# Designing a nanobody against a nicotinamidase-related amidase

Our target is a nicotinamidase-related amidase from Burkholderiaceae, and the binder is a nanobody.

Target sequence: MTIALLVIDFQKGLVATDPLPGDAASVSANVRELTQRARAARVPVIFVQHEDDTLVPGSEAWQIADAAQAQDRDYFVSKRTPDSYLNTALGATLTQLAIQHVVICGYASEFCVDTTTRRAAANGFTVTLVADAHTTHDPRQAARHGGHDPRASQSDAVEHAQLRPAHHRRANSGYHVLRSVTRHAYCPSRRASSAA

Starting nanobody, numbered sequentially along the chain: QVQLQESGGGLVQAGGSLRLSCAASGTILSSDSMGWYRQAPGKEREFVAAINWSGSTGYADSVKGRFTISRDNAKNTVYLQMNSLKPEDTAVYYCAVLRQDVVRPKQKWYWGQGTQVTVSS

Nothing here has been tested at the bench: the structures are modelled, and every effect on binding is a model's prediction.

## 1. p.Ala50Gly with p.Thr57Ser

The first candidate carries two edits in CDR2, p.Ala50Gly and p.Thr57Ser. Predicted affinity falls, so the starting design remains the incumbent, our name for the best design so far. In it, Ala50 makes marginal contact with target residues Val56, Pro57, Gly58 and Ser59, while Thr57 grazes Asp53 and Val56. The model cannot place either replacement with confidence. Both edits trim a small side chain, which may cost a little packing, but the pair doesn't tell us which one matters.

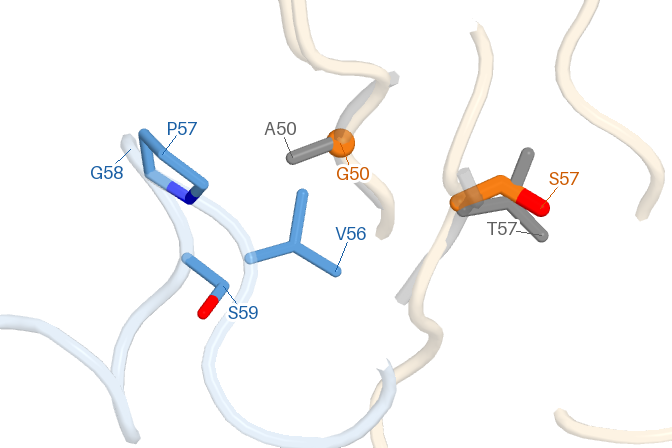
Close-up of p.Ala50Gly and p.Thr57Ser laid onto the earlier design's pose, with the old side chains gray, the new ones orange and target residues Val56, Pro57, Gly58 and Ser59 blue. Throughout, dashed lines are the polar contacts of just the one model drawn; the discussion ignores those that don't recur across predictions.

## 2. p.Ser56His with p.Trp109Ser

Next come p.Ser56His in CDR2 and p.Trp109Ser in CDR3. The predicted effect is negative, and the incumbent stays. Before the edits, Ser56 only brushes target Asp53 and Val56, whereas Trp109 packs against target Gly58. Neither new side chain gets a reliable position. Serine is far smaller than tryptophan and has no aromatic ring to lay against Gly58, so lost packing is a plausible cause, though the histidine may share the blame.

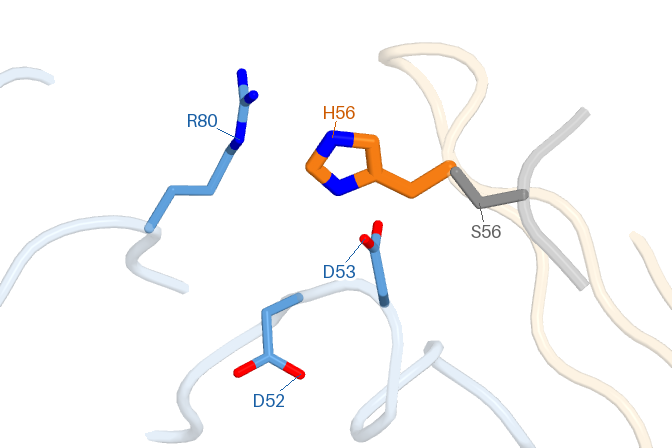
Close-up of p.Ser56His, with target residues Asp52, Asp53 and Arg80.

## 3. p.Ala50Gly

Now p.Ala50Gly returns, this time alone. It brings a predicted loss, and the incumbent is unchanged. That helps us read the first candidate: the glycine is unfavorable in the model without any help from position 57. Ala50 touches the target's Val56 to Ser59 stretch only lightly, and Gly50 has no trusted placement there. The likely reason is modest: glycine lacks even alanine's small nonpolar side chain.

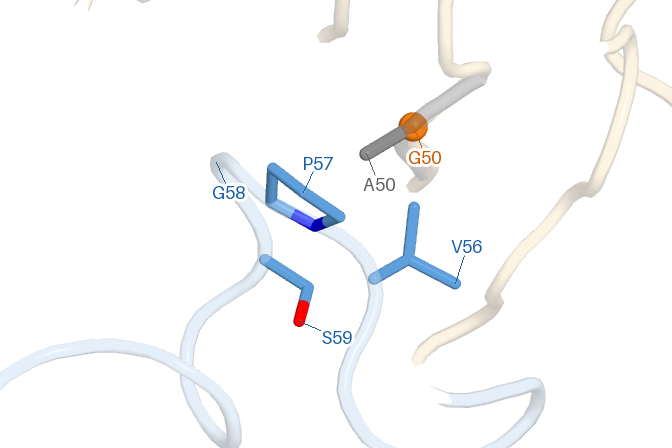
Close-up of p.Ala50Gly laid onto the earlier design's pose, with target residues Val56, Pro57, Gly58 and Ser59.

## 4. p.Trp53Tyr with p.Trp109Thr

This candidate edits two tryptophans: p.Trp53Tyr in CDR2 and p.Trp109Thr in CDR3. Predicted affinity falls again, and the incumbent holds. Trp53 has just a glancing contact with target Arg80; Trp109 is the one packed on Gly58. For both replacements, the modelled position is uncertain. Threonine, like the serine tried before it, is small and not aromatic, so it probably covers Gly58 poorly. How much the tyrosine contributes stays open.

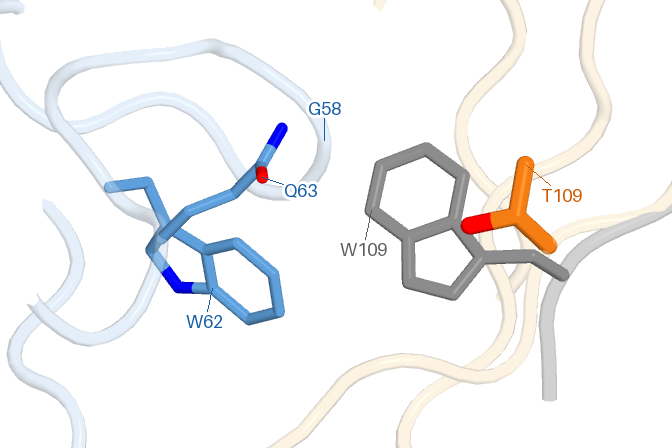
Close-up of p.Trp109Thr laid onto the earlier design's pose, with target residues Gly58, Trp62 and Gln63.

## 5. p.Ala50Gln with p.Ser56Lys

Two CDR2 edits again, p.Ala50Gln and p.Ser56Lys. The pair gives a predicted loss, so nothing carries forward. Ala50 sits lightly by the target's Val56, Pro57, Gly58 and Ser59, and Ser56 lies near Asp53 and Val56. A lysine near an aspartate sounds attractive on charge alone, yet the model shows no dependable contact for it, or for Gln50. One possibility is that the longer, polar glutamine fits badly where alanine was, but the two effects cannot be separated.

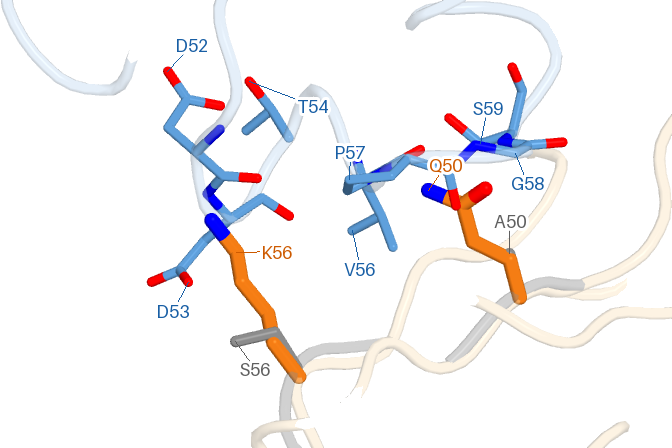
Close-up of p.Ala50Gln and p.Ser56Lys laid onto the earlier design's pose, with target residues including Asp52, Asp53, Val56 and Pro57.

## 6. p.Ile51Leu

Here is a gentle-looking edit, p.Ile51Leu, also in CDR2. The predicted effect is negative, and the incumbent stays put. Ile51 has no steady contact with the target to begin with, and Leu51 is not confidently placed either. The two side chains match in size and polarity, differing only in where they branch. The contacts therefore do not explain this result.

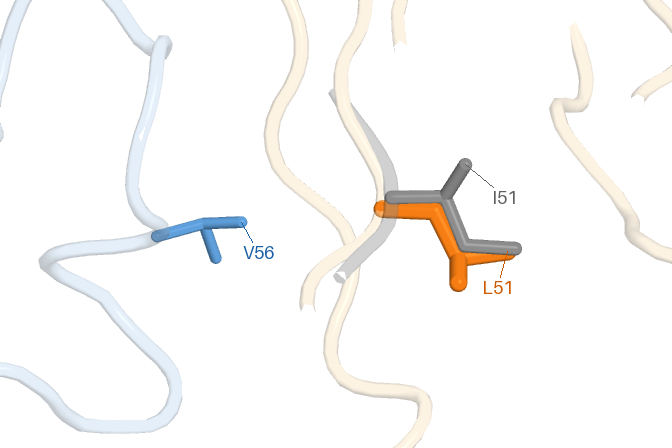
Close-up of p.Ile51Leu, with target residue Val56.

## 7. p.Ala50Lys

Back to position 50 with a single edit, p.Ala50Lys. Predicted affinity falls, and the incumbent survives. The old alanine rests lightly near target Val56, Pro57, Gly58 and Ser59; the new lysine has no clear modelled position. A long, charged side chain probably suits this spot less well than a small, nonpolar one.

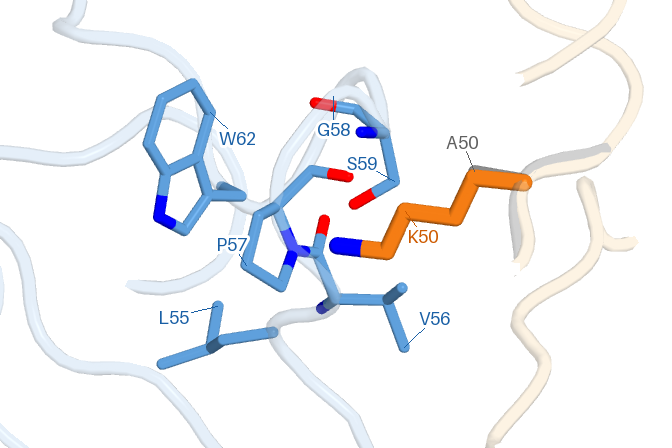
Close-up of p.Ala50Lys laid onto the earlier design's pose, with target residues including Val56, Pro57, Gly58, Ser59 and Trp62.

## 8. p.Thr57Glu

Position 57, near the end of CDR2, now gets p.Thr57Glu on its own. We see a predicted loss, and the incumbent is kept. Thr57 makes slight contact with target Asp53 and Val56, and the model is unsure where Glu57 goes. Charge offers a sensible reading: glutamate brings a negative charge toward Asp53, which is also negative, and like charges repel.

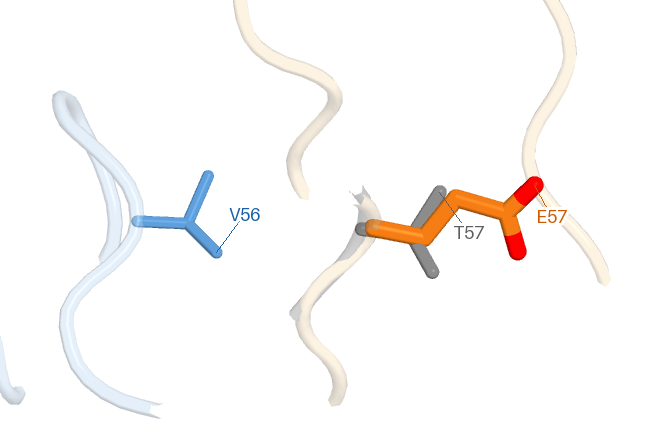
Close-up of p.Thr57Glu laid onto the earlier design's pose, with target residue Val56.

## 9. p.Ala50Phe with p.Trp53Tyr

This candidate joins p.Ala50Phe to p.Trp53Tyr, both in CDR2. The predicted effect is negative, leaving the incumbent in place. Ala50 has its light contacts with the Val56 to Ser59 stretch of the target, and Trp53 barely reaches Arg80. Neither aromatic replacement settles into a confident position. Phenylalanine is much bulkier than alanine and may simply crowd this spot, although the tyrosine could also be contributing.

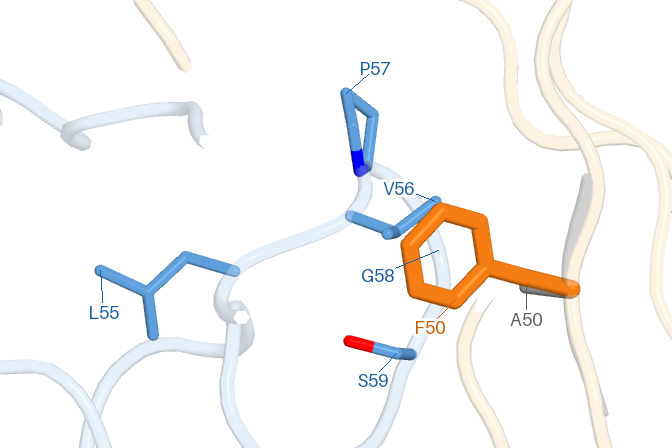
Close-up of p.Ala50Phe laid onto the earlier design's pose, with target residues including Val56, Pro57, Gly58 and Ser59.

## 10. p.Ser33Thr with p.Leu98Phe

We move to CDR1 and CDR3, with p.Ser33Thr and p.Leu98Phe. Predicted affinity falls, and the incumbent continues. Both old residues meet target Pro57: Ser33 packs on it and hydrogen-bonds to its backbone, while Leu98 packs on both Pro57 and Trp62. The replacements have no trustworthy pose. Each is larger than what it replaces, so crowding around Pro57 is a fair guess, with the blame unassigned.

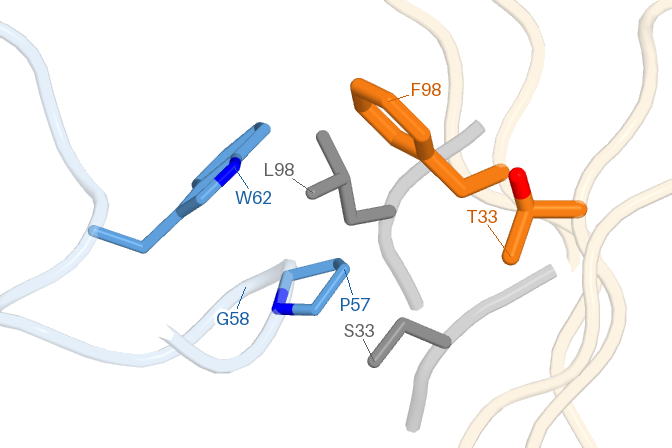
Close-up of p.Ser33Thr and p.Leu98Phe, with target residues Pro57, Gly58 and Trp62.

## 11. p.Ser33Arg

Staying in CDR1, the edit is p.Ser33Arg alone. It produces a predicted loss, and the incumbent is retained. Ser33 gives the interface a hydrogen bond to the backbone of target Pro57 as well as packing on that proline. No confident contact replaces these with Arg33. Arginine can still hydrogen-bond, but it is long and charged, and probably too large for the place a serine fills.

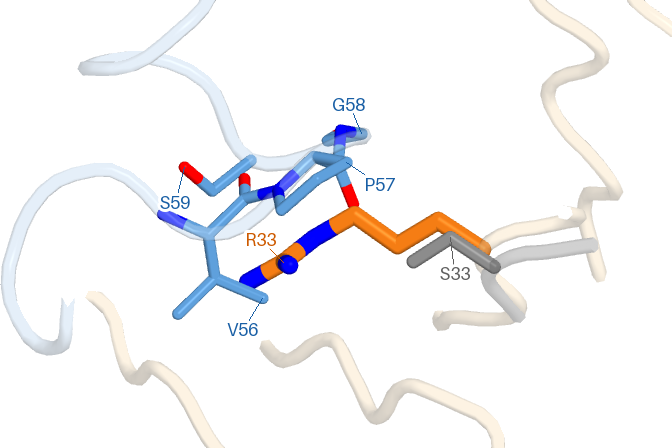
Close-up of p.Ser33Arg laid onto the earlier design's pose, with target residues Val56, Pro57, Gly58 and Ser59.

## 12. p.Ser54Glu with p.Ser56Leu

Two CDR2 serines change together: p.Ser54Glu and p.Ser56Leu. This one gives a large predicted gain, and both edits carry forward in a new incumbent. Ser54 had no steady target contact; Glu54 forms a salt bridge with target Arg80. Ser56 had only a faint touch on Asp53 and Val56; Leu56 packs on Asp52, Asp53 and Val56. Opposite charges at one position and added nonpolar surface at the other plausibly both help, but their shares are unknown.

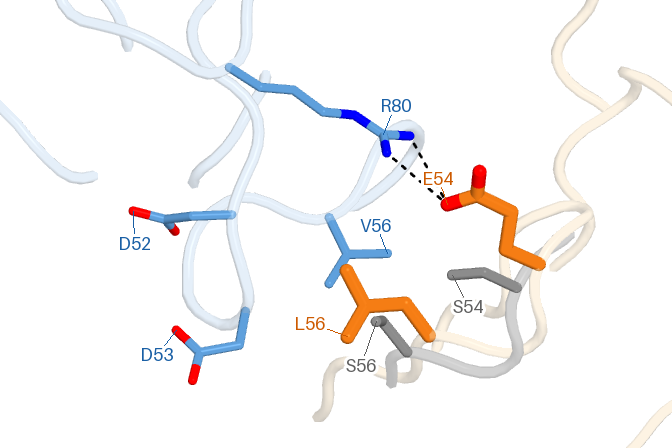
Close-up of p.Ser54Glu and p.Ser56Leu, with target residues Asp52, Asp53, Val56 and Arg80.

## 13. p.Lys106Gly

Against this new incumbent, the next edit is p.Lys106Gly in CDR3. Predicted affinity falls, so Lys106 stays. Its side chain hydrogen-bonds to the backbone of target Arg73 and Asp74 and packs on Tyr75. Gly106 instead pairs backbone to backbone with Asp72 and Asp74. Elsewhere, binder Val102 and Val103 pick up contacts with target Ala89, Thr93 and Gln96, while Tyr37, Phe47 and Leu56 lose contacts with Gln63, Glu60 and Val56 respectively. Glycine has no side chain to do lysine's work, and the new contacts apparently don't make up for it.

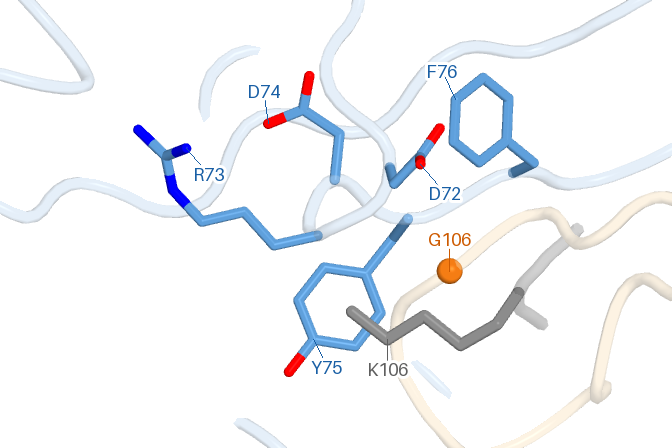
Close-up of p.Lys106Gly, with target residues Asp72, Arg73, Asp74, Tyr75 and Phe76.

## 14. p.Leu56Ser with p.Trp109Tyr

This candidate puts serine back in CDR2 with p.Leu56Ser and adds p.Trp109Tyr in CDR3. The result is a large predicted loss, and the incumbent remains. Leu56 packs on target Asp52, Asp53 and Val56, and Trp109 on Gly58; the model is not confident about either substitute. Serine offers less nonpolar surface than leucine, a likely part of the loss. Tyrosine keeps an aromatic ring, but its own effect is hidden inside the pair.

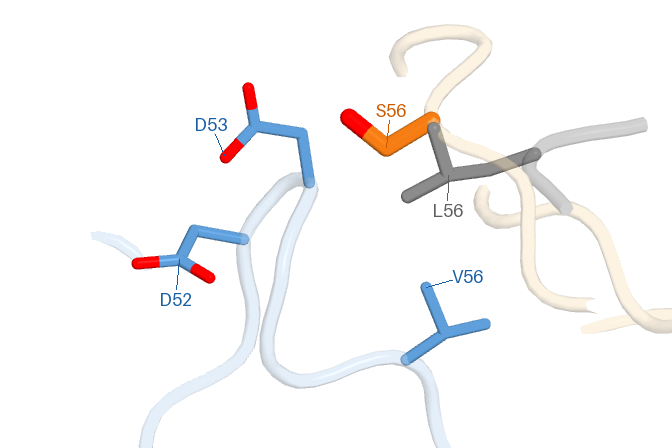
Close-up of p.Leu56Ser, with target residues Asp52, Asp53 and Val56.

## 15. p.Ser31Thr

Now a small edit in CDR1, p.Ser31Thr. It yields a predicted gain, plain rather than large, and becomes part of the incumbent. Yet neither Ser31 nor Thr31 has a steady contact with the target. Threonine adds just one methyl group, and the contacts give no reason why that should help.

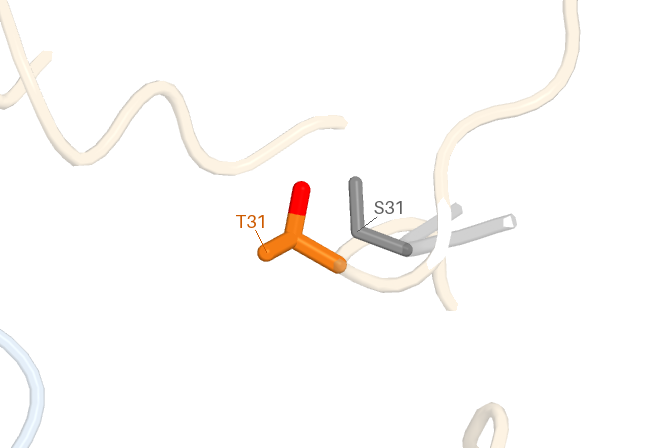
Close-up of p.Ser31Thr, with no target residue close enough to be drawn.

## 16. p.Ala50Ser with p.Pro105Ile

The next pair is p.Ala50Ser in CDR2 and p.Pro105Ile in CDR3. The predicted effect is strongly negative, and the incumbent is untouched. There, Ala50 now packs on target Gly58 and Ser59. Pro105 packs on Tyr75, Val77 and Thr93 and shares a backbone-to-backbone hydrogen bond with Phe76. Neither replacement has a confident pose. Serine is more polar than alanine and isoleucine bulkier than proline; either could hurt, and this candidate cannot say which does.

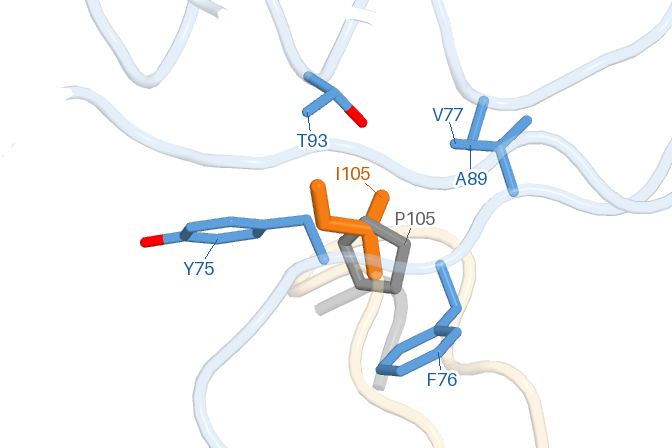
Close-up of p.Pro105Ile, with target residues Tyr75, Phe76, Val77, Ala89 and Thr93.

## 17. p.Ser33Trp

Position 33 in CDR1 comes round once more, with p.Ser33Trp. We get a large predicted loss, and Ser33 is kept. The serine still packs on target Pro57 and hydrogen-bonds to its backbone, whereas Trp33 cannot be placed reliably. Tryptophan is the bulkiest side chain there is, so size is again the simplest explanation.

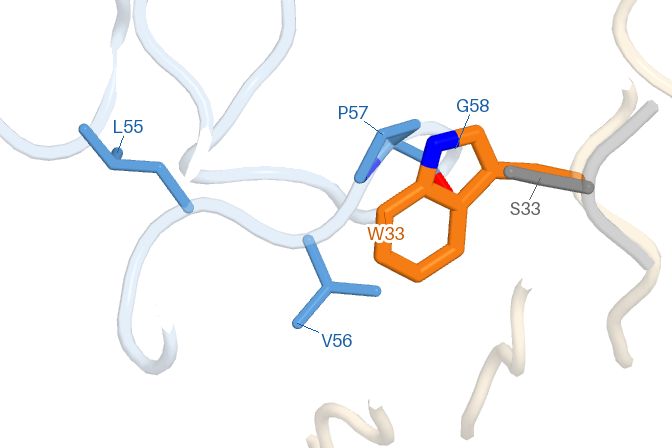
Close-up of p.Ser33Trp laid onto the earlier design's pose, with target residues Leu55, Val56, Pro57 and Gly58.

## 18. p.Pro105Ala

Finally, CDR3 receives p.Pro105Ala. Predicted affinity rises by a large margin, and the edit joins the incumbent. Oddly, the contact list shrinks. Ala105 keeps the packing on target Tyr75 and the backbone pairing with Phe76, but gives up Val77 and Thr93, and binder Gln100 no longer packs on Trp62. A smaller side chain may sit more comfortably here, but the contacts alone do not account for so large a gain.

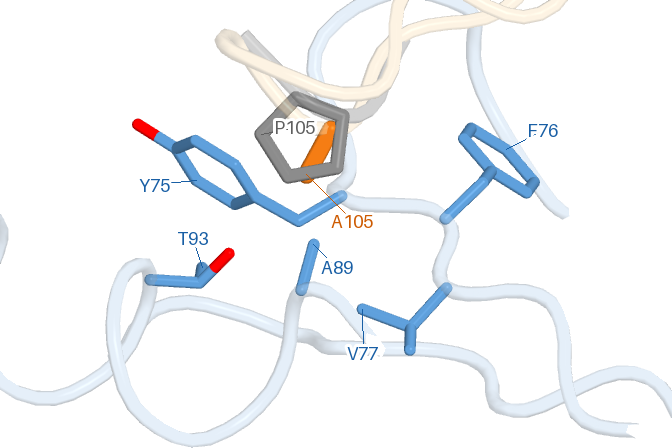
Close-up of p.Pro105Ala, with target residues Tyr75, Phe76, Val77, Ala89 and Thr93.

## The overall best, and what this target wants

The last candidate is the overall best, with a large predicted gain over the start. It carries p.Ser31Thr, p.Ser54Glu, p.Ser56Leu and p.Pro105Ala.

Final design: QVQLQESGGGLVQAGGSLRLSCAASGTILSTDSMGWYRQAPGKEREFVAAINWEGLTGYADSVKGRFTISRDNAKNTVYLQMNSLKPEDTAVYYCAVLRQDVVRAKQKWYWGQGTQVTVSS

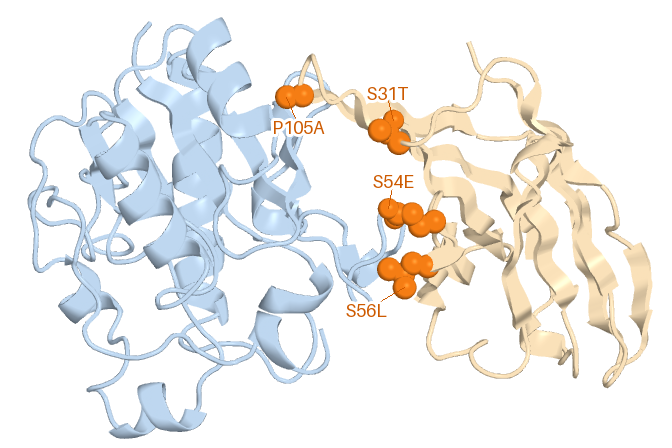
The whole final complex, with the target pale blue, the binder pale orange and the side chains that differ from the start as orange spheres.

So what do the predictions favor? Around target Pro57, Gly58 and Ser59, they favor small residues: serine at 33 and alanine at 50. Every alternative tried at either position came with a predicted loss, and Arg33, Trp33, Gly50 and Lys50 did so alone. Leu98 and Trp109 also pack here. Their replacements fared badly, but always beside another edit, so keeping them is the cautious choice.

Along the edge of CDR2, the favored pattern is an acidic residue at 54 to meet Arg80 and a nonpolar one at 56 to cover Val56, with the credit shared between them. Glutamate at 57, near Asp53, is best avoided.

At the Arg73 to Phe76 stretch, the predictions favor a long, hydrogen-bonding lysine at 106 and a small alanine at 105. Bulky isoleucine at 105 looks risky, though it was tried only alongside Ser50. Tyr37, Phe47, Gln100 and Gln107 also contact the target in the final model, but no edit tests them. Ile51 and Thr31 are favored too, for reasons the contacts don't reveal.